Designing a minibinder against a WIYLD domain-containing protein

The target was a WIYLD domain-containing protein from Andropogoneae.

Target sequence: MPARRPRKGNRRIDAAIDHFGAMGYAARDIRAVVADLLKVYGGPGPDVWRVLEEGSYELVQNRIFEIEEEEKQKQDQQLLLEYHQQQDGQQVEDEPPQVG

Starting binder: MSIAEMERLLREFEDFARRMPDLYLRRYVAFFKFFYDLAKANGGLSERDERQARRIIRLIRAMQ

This is the structural model for those sequences.
Amino acid sequence: MPARRPRKGNRRIDAAIDHFGAMGYAARDIRAVVADLLKVYGGPGPDVWRVLEEGSYELVQNRIFEIEEEEKQKQDQQLLLEYHQQQDGQQVEDEPPQVG
Amino acid sequence: MSIAEMERLLREFEDFARRMPDLYLRRYVAFFKFFYDLAKANGGLSERDERQARRIIRLIRAMQ
């Protein structure tokens, strides 16, 4: 059985996926980040790709770290919401439950 | 930052990642290894690459 083949013309995205894949990022996440950046810079063309590739993919790396920071803030906000719900519900938050 | 200093840091960071398995730490150490390999290949880092390598060091140290 032949291996799955990429659709046409995507060697630059494959190189970016390989670069960040070595750091443990999933290909779909890198595709999403690159797609967003390509859109911001006017679409997929050789000039925009050159900008994304500069400095060992610095712009892509910076965007990834921004996304990770946003996820941490989202997690913190979720925990804060759960904390307030426990206080409003008068659950055992003030003291741990007594266990035998 | 010299290549020898980067090698010492890489060994330290790899040892830390073995003791503390963490997805973000593993990613940061892999980024630092990339910059170390680049520095060896080019005889140093550009100013731009050095800034990114130093950012990675800060991220790793914040986890220690």

All structures and outcomes here were predicted by computation, and none was measured.

Step 1. R27I+Y28R was made in helix 2 of the parent, meaning the best design so far, here the starting binder. R27 had lain against target Y25 and formed a salt bridge with E68, while Y28 touched target F65. Computed binding went down sharply, and no reliable complex emerged. Isoleucine cannot form a salt bridge and arginine lacks an aromatic ring, so either loss may have mattered.

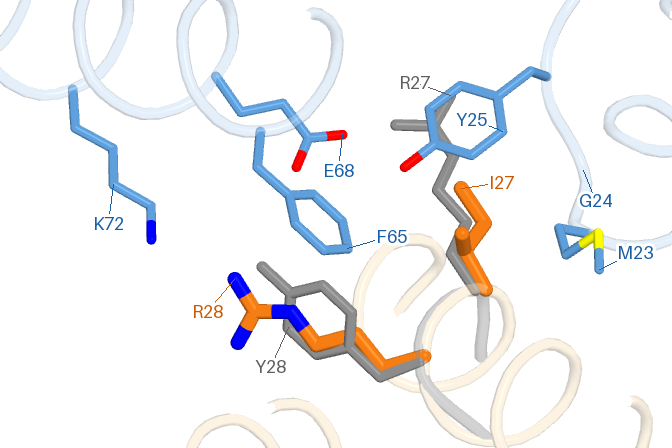
R27I+Y28R laid onto the parent's pose near target Y25, F65 and E68, with old side chains gray, new ones orange and target residues blue. Each close-up shows one of several predicted models, with close polar atoms joined by dashes; some don't hold up in repeat predictions, and the text doesn't count them.

Step 2. F34M+Q52M replaced a helix 2 ring that covered target H19, M23 and S56, and a helix 3 amide that touched E58 and hydrogen-bonded to Q61 and N62. The variant ranked far worse, with its placement uncertain. Flexible methionine probably reproduced neither the flat ring nor the amide's polar bonds.

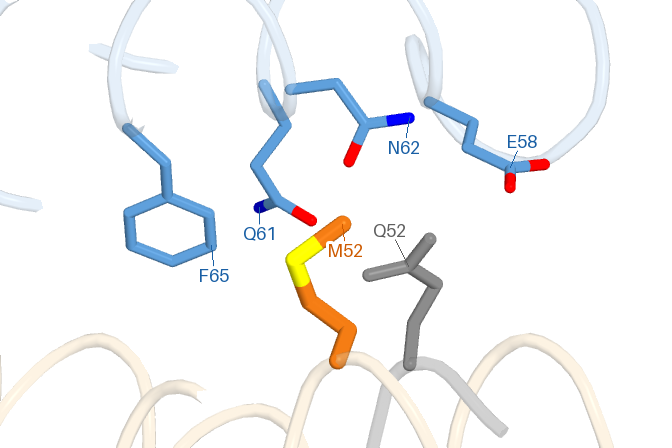
Q52M near target E58, Q61 and N62.

Step 3. Y24R+F34S altered two helix 2 aromatics, Y24 having rested on target E68 and F34 on H19, M23 and S56. The predicted effect was strongly negative, and the binder found no dependable position. Arginine might have paired with E68, but serine was probably too small to cover the M23 patch.

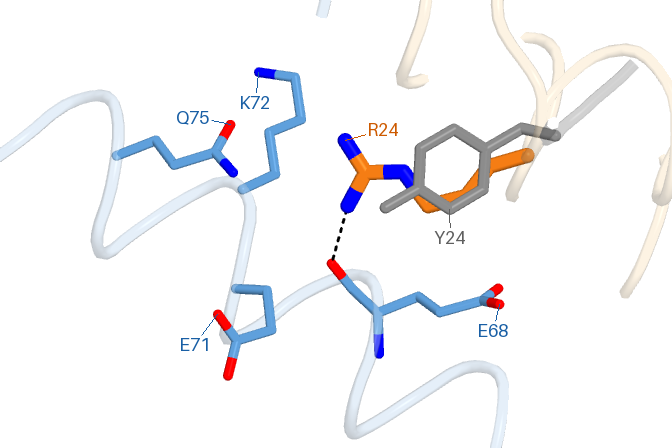
Y24R near target E68, E71 and K72.

Step 4. In helix 3, Q52L+I56R changed the hydrogen-bond partner of target Q61 and N62, and an isoleucine lying against F65. Predicted binding was much worse, without a trustworthy pose. The pair may have mismatched both sites, putting a hydrocarbon among polar groups and a charge against a nonpolar ring.

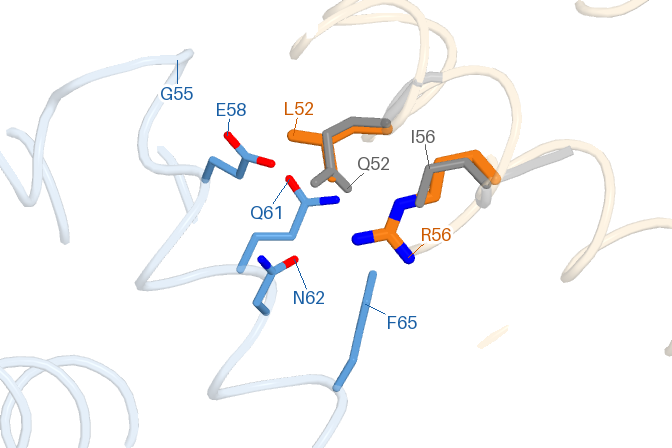
Q52L+I56R laid onto the parent's pose near target Q61, N62 and F65.

Step 5. A30T+F31L changed neighbors in helix 2. A30 had touched target M23, and F31 had nestled among F20, M23, Y25, Q61 and F65. The pair was predicted to be very harmful, leaving the binding mode unresolved. Leucine may have underfilled this largely hydrophobic site, although β-branched threonine could also have weakened the helix.

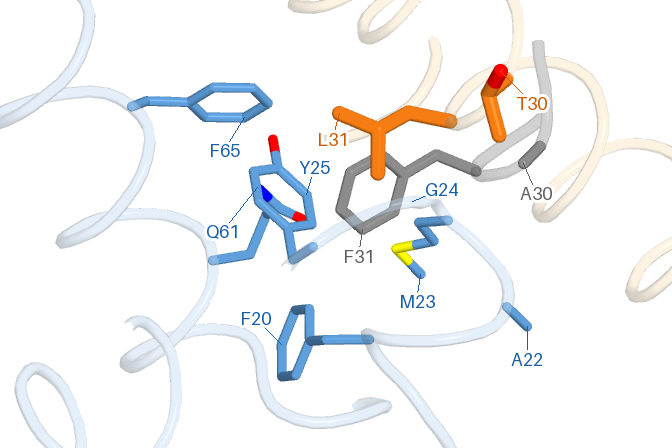
A30T+F31L near target F20, M23, Y25, Q61 and F65.

Step 6. Y28D+F34S exchanged the binder rings that met target F65 and the H19, M23 and S56 patch. Computed binding fell steeply, and no convincing complex formed. Both replacements removed nonpolar surface, and aspartate may also have been repelled by target E68.

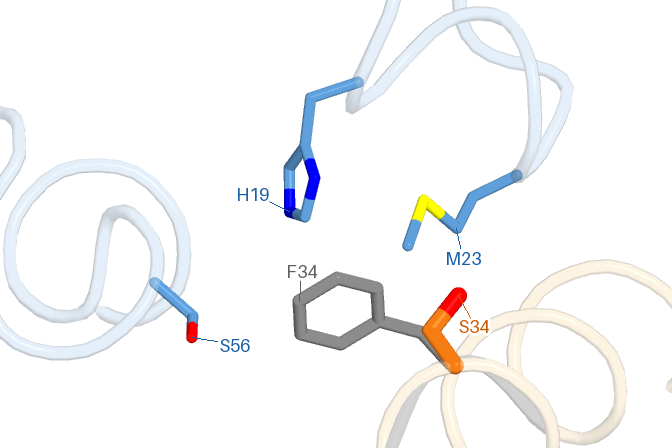
F34S laid onto the parent's pose near target H19, M23 and S56.

Step 7. Y28M+R55L involved two binder residues bordering target F65, of which R55, in helix 3, also hydrogen-bonded to N62. This design ranked far below the parent and could not be placed reliably. Hydrophobic character alone apparently did not suffice around F65, where shape or hydrogen bonding may also have counted.

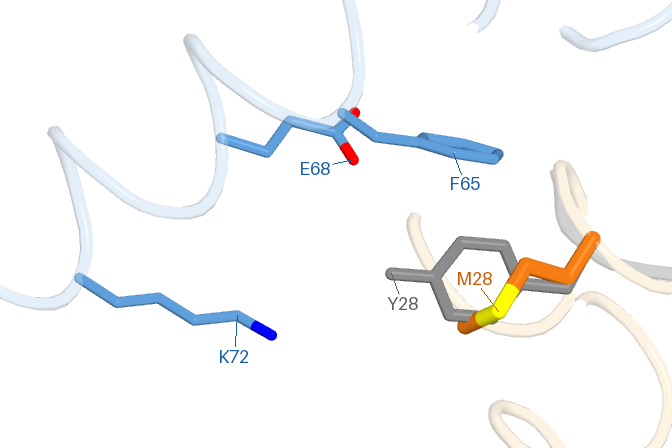
Y28M laid onto the parent's pose near target F65, E68 and K72.

Step 8. Q52V+L59R replaced the amide bonded to target Q61 and N62, along with a helix 3 leucine touching F65. The variant was predicted to bind far worse, in no well-defined orientation. As in step 4, the likely costs were lost hydrogen bonds and a charge in place of nonpolar packing.

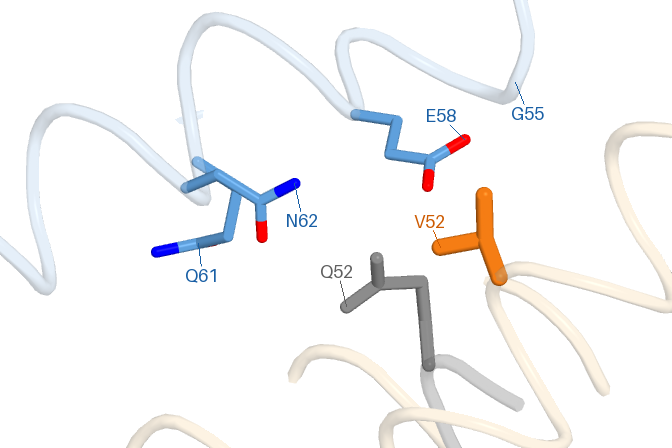
Q52V near target E58, Q61 and N62.

Step 9. A30K+F34Y changed two binder residues on target M23, with F34 also reaching H19 and S56. Computed binding went up, and this variant became the parent. K30 still touched M23, while Y34 kept the ring's contacts and added a hydrogen bond to S56. The hydroxyl plausibly helped by anchoring the ring at the patch's polar edge, but its effect was not separated from that of lysine.

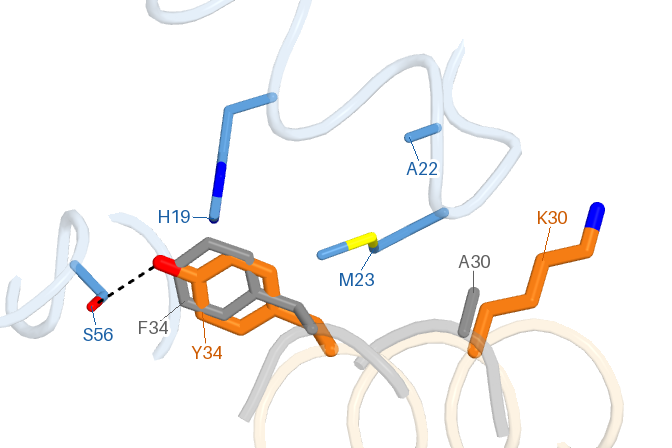
A30K+F34Y near target H19, M23 and S56.

Step 10. R27K+Y34F changed the arginine that met target Y25 and E68, and the tyrosine newly bonded to S56. The predicted effect was large and negative, with no credible pose. Because F34 had supported a complex in the starting binder, suspicion fell partly on K27, which kept the charge but lacked arginine's flat guanidinium group.

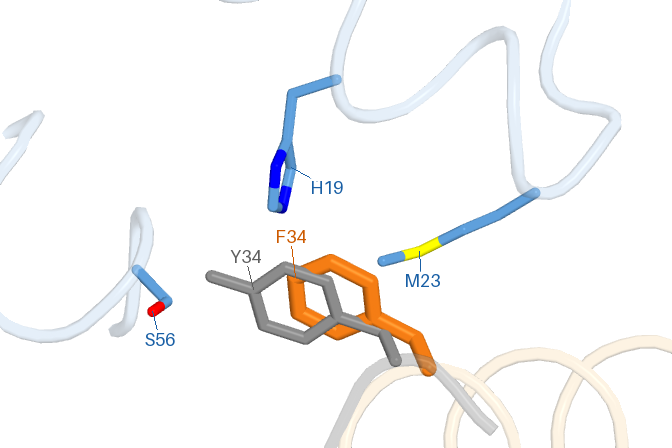
Y34F near target H19, M23 and S56.

Step 11. R27E+R55F replaced two binder arginines, one paired with target E68 and the other hydrogen-bonded to N62. The variant ranked much worse, and its docking was unresolved. Glutamate would have faced a like charge at E68, and phenylalanine could not keep the bond to N62.

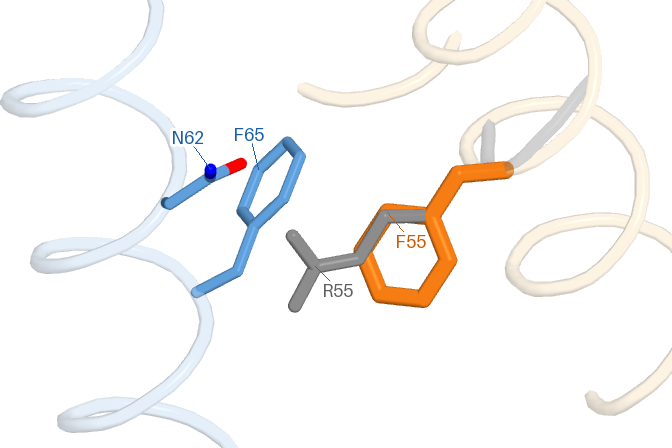
R55F laid onto the parent's pose near target N62 and F65.

Step 12. F31L+L59F swapped residue types between the binder position amid target F20, M23, Y25, Q61 and F65 and another that touched only F65. Computed binding dropped greatly, leaving no reliable arrangement. A ring at 59 apparently could not compensate for one removed at 31, though it may have caused crowding itself.

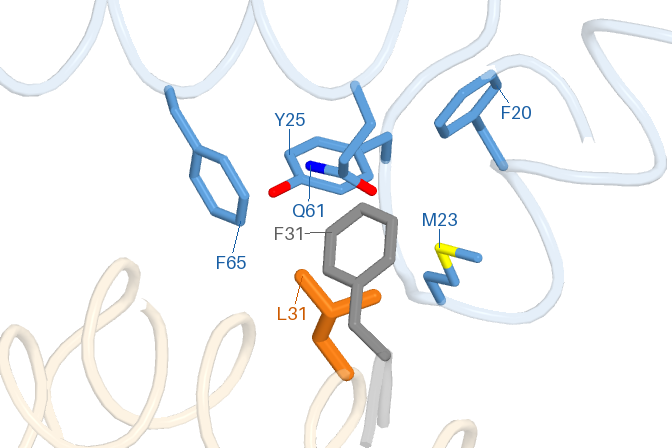
F31L near target F20, M23, Y25, Q61 and F65.

Step 13. In helix 3, R51N+Q52M replaced an arginine with no persistent target contact and the glutamine that touched target E58 and bonded to Q61. The pair was predicted to be highly harmful and gave no settled complex. Loss of the Q52 amide was the more direct explanation, although asparagine also favors helices less than arginine does.

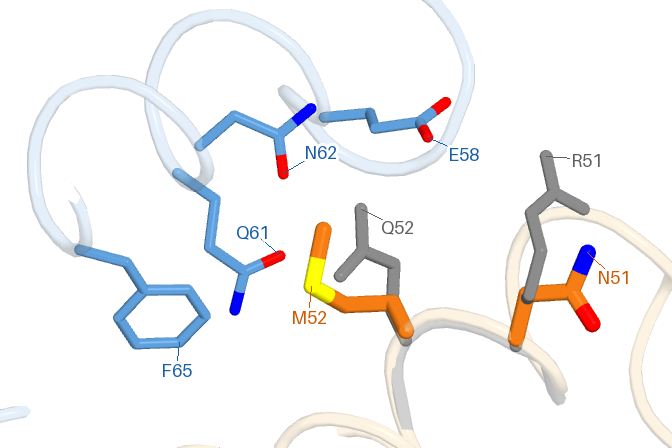
R51N+Q52M near target E58, Q61 and N62.

Step 14. F35L+L59M changed a helix 2 ring that only grazed target Q61, and the leucine against F65. The design ranked worse. M59 still met F65, L35 made no lasting contact, and binder F31 lost its packing against target F20 and Y25. The replacements may thus have acted indirectly, by shifting how F31 sat.

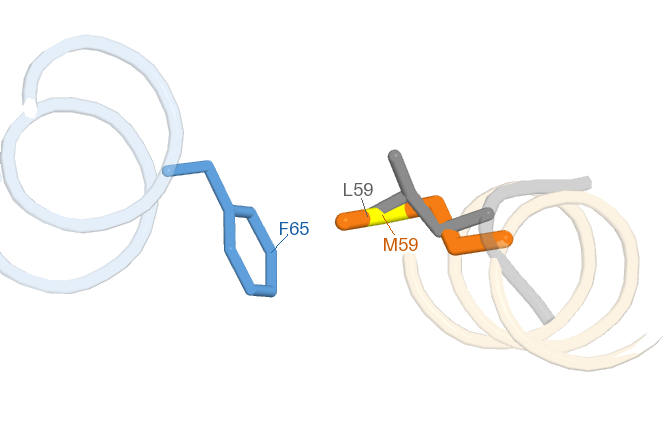
L59M beside target F65.

Step 15. R48N+R55Y changed two helix 3 arginines. R48 had lain against target G55 and formed a salt bridge with E58, while R55 bonded to N62. Computed binding went down. N48 only brushed G55 and E58, and Y55 rested on F65 without the N62 bond. The ring contact apparently did not repay the lost polar interactions.

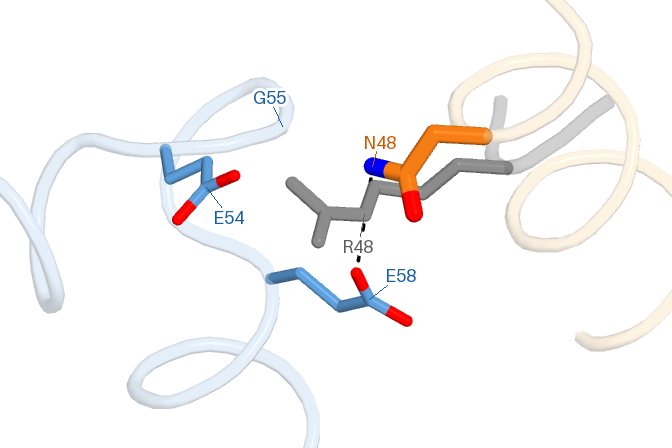
R48N near target E54, G55 and E58.

Step 16. R48Y+R55L replaced the same partners of target E58 and N62. This variant was predicted to bind much worse and lacked a dependable pose. Charge pairing was lost again, but without modelled contacts the reason for the larger drop than in step 15 remained unclear.

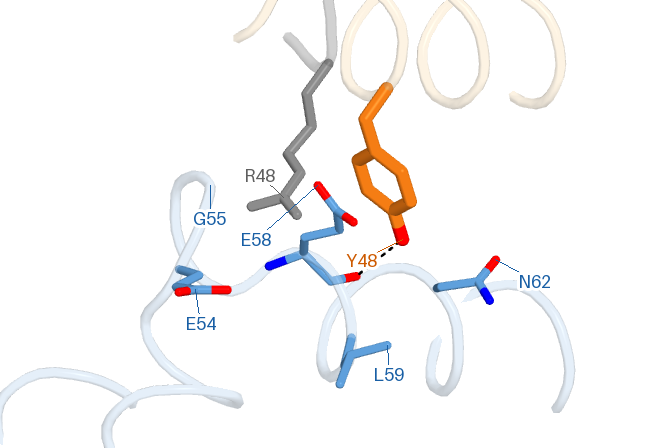
R48Y near target E54, G55 and E58.

Step 17. D49T+R55N changed a helix 3 aspartate that skimmed target G55 and S56, and the arginine bonded to N62. The predicted effect was strongly negative, with the binder's position undetermined. Asparagine may have been too short to reach N62, and neither new residue is a good helix former.

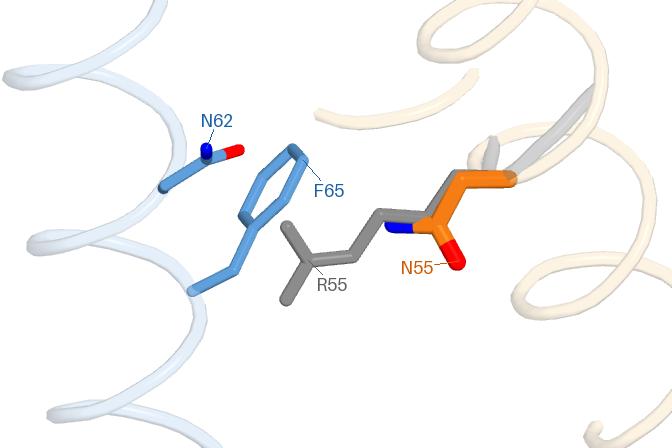
R55N laid onto the parent's pose near target N62 and F65.

Step 18. F35Y+D49F altered two marginal contacts, binder F35 with target Q61 and binder D49 with G55 and S56. The variant ranked better and became the parent. Y35 hydrogen-bonded to Q61, and F49 packed against G55 and S56. Glycine leaves its backbone accessible to a flat ring, and removing aspartate may have eased repulsion from target E54 and E58. Either replacement, or both, could have produced the gain.

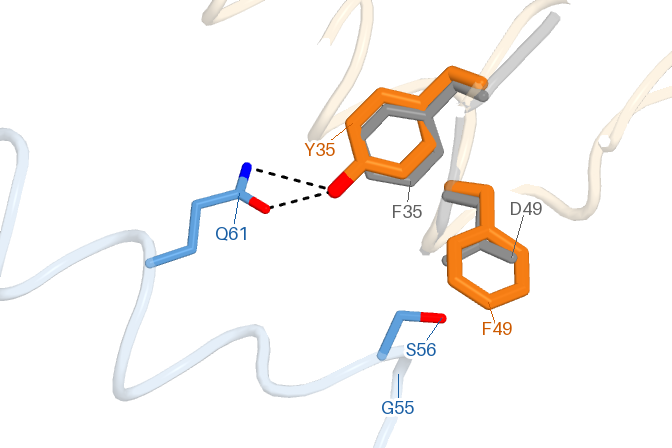
F35Y+D49F near target G55, S56 and Q61.

Step 19. Y24P+R48P replaced the tyrosine on target E68 and the arginine that, in this parent, formed salt bridges with both E54 and E58. Computed binding went far down, and no convincing complex remained. Besides removing those side chains, proline lacks a backbone hydrogen-bond donor and may have distorted either helix.

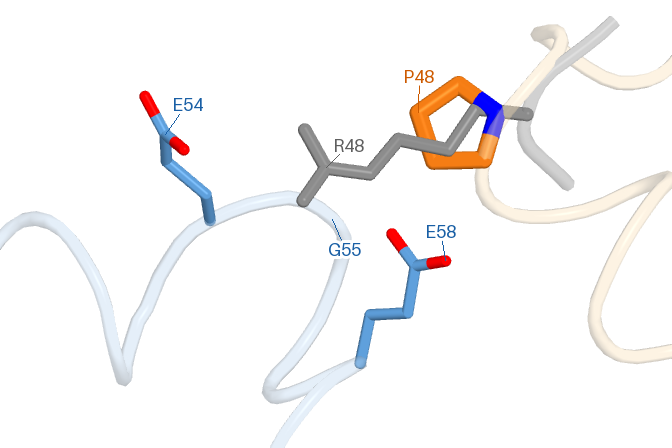
R48P near target E54, G55 and E58.

The best design was that of step 18, carrying A30K+F34Y+F35Y+D49F. It ranked far better than the starting binder, and its interface was predicted with confidence.

Final binder: MSIAEMERLLREFEDFARRMPDLYLRRYVKFFKYYYDLAKANGGLSERFERQARRIIRLIRAMQ

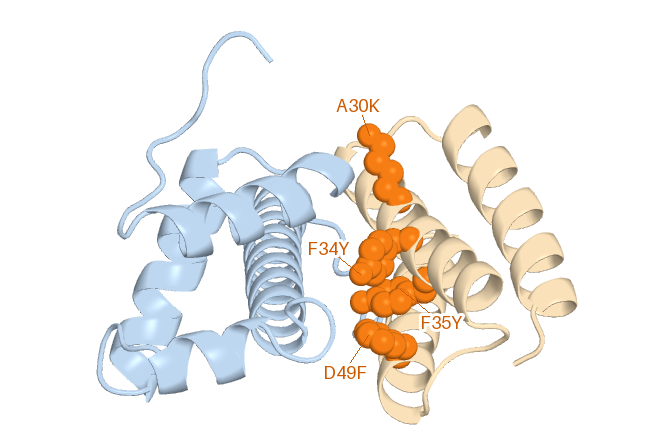
The final complex, with the target pale blue, the binder pale orange and side chains that differ from the start as orange spheres.

The predictions favored an aromatic center, with binder F31 among target F20, M23, Y25, Q61 and F65. Binder Y28, I56 and L59 added packing around F65, and K30 lay against M23. At the polar margins, the favored design placed rings: Y34 covering target H19 and M23 while bonding to S56, Y35 bonding to Q61, and F49 over G55 and S56.

Around this center, the predictions favored long polar side chains. Binder R27 paired with target E68 and bonded to the G24 backbone, while Y24 and Y28 also met E68. Binder R48 paired with target E54 and E58, R55 bonded to N62, and Q52 touched E58 and bonded to the G55 backbone.

The changes to avoid, according to the predictions, were shrinking the central rings, putting charges at binder positions 28, 56 or 59, making position 52 nonpolar, replacing arginines 27, 48 or 55, and inserting proline into the helices. Since replacements always came in pairs, each single-position preference remained an inference. Both predicted gains kept the central packing and added contacts at its edges.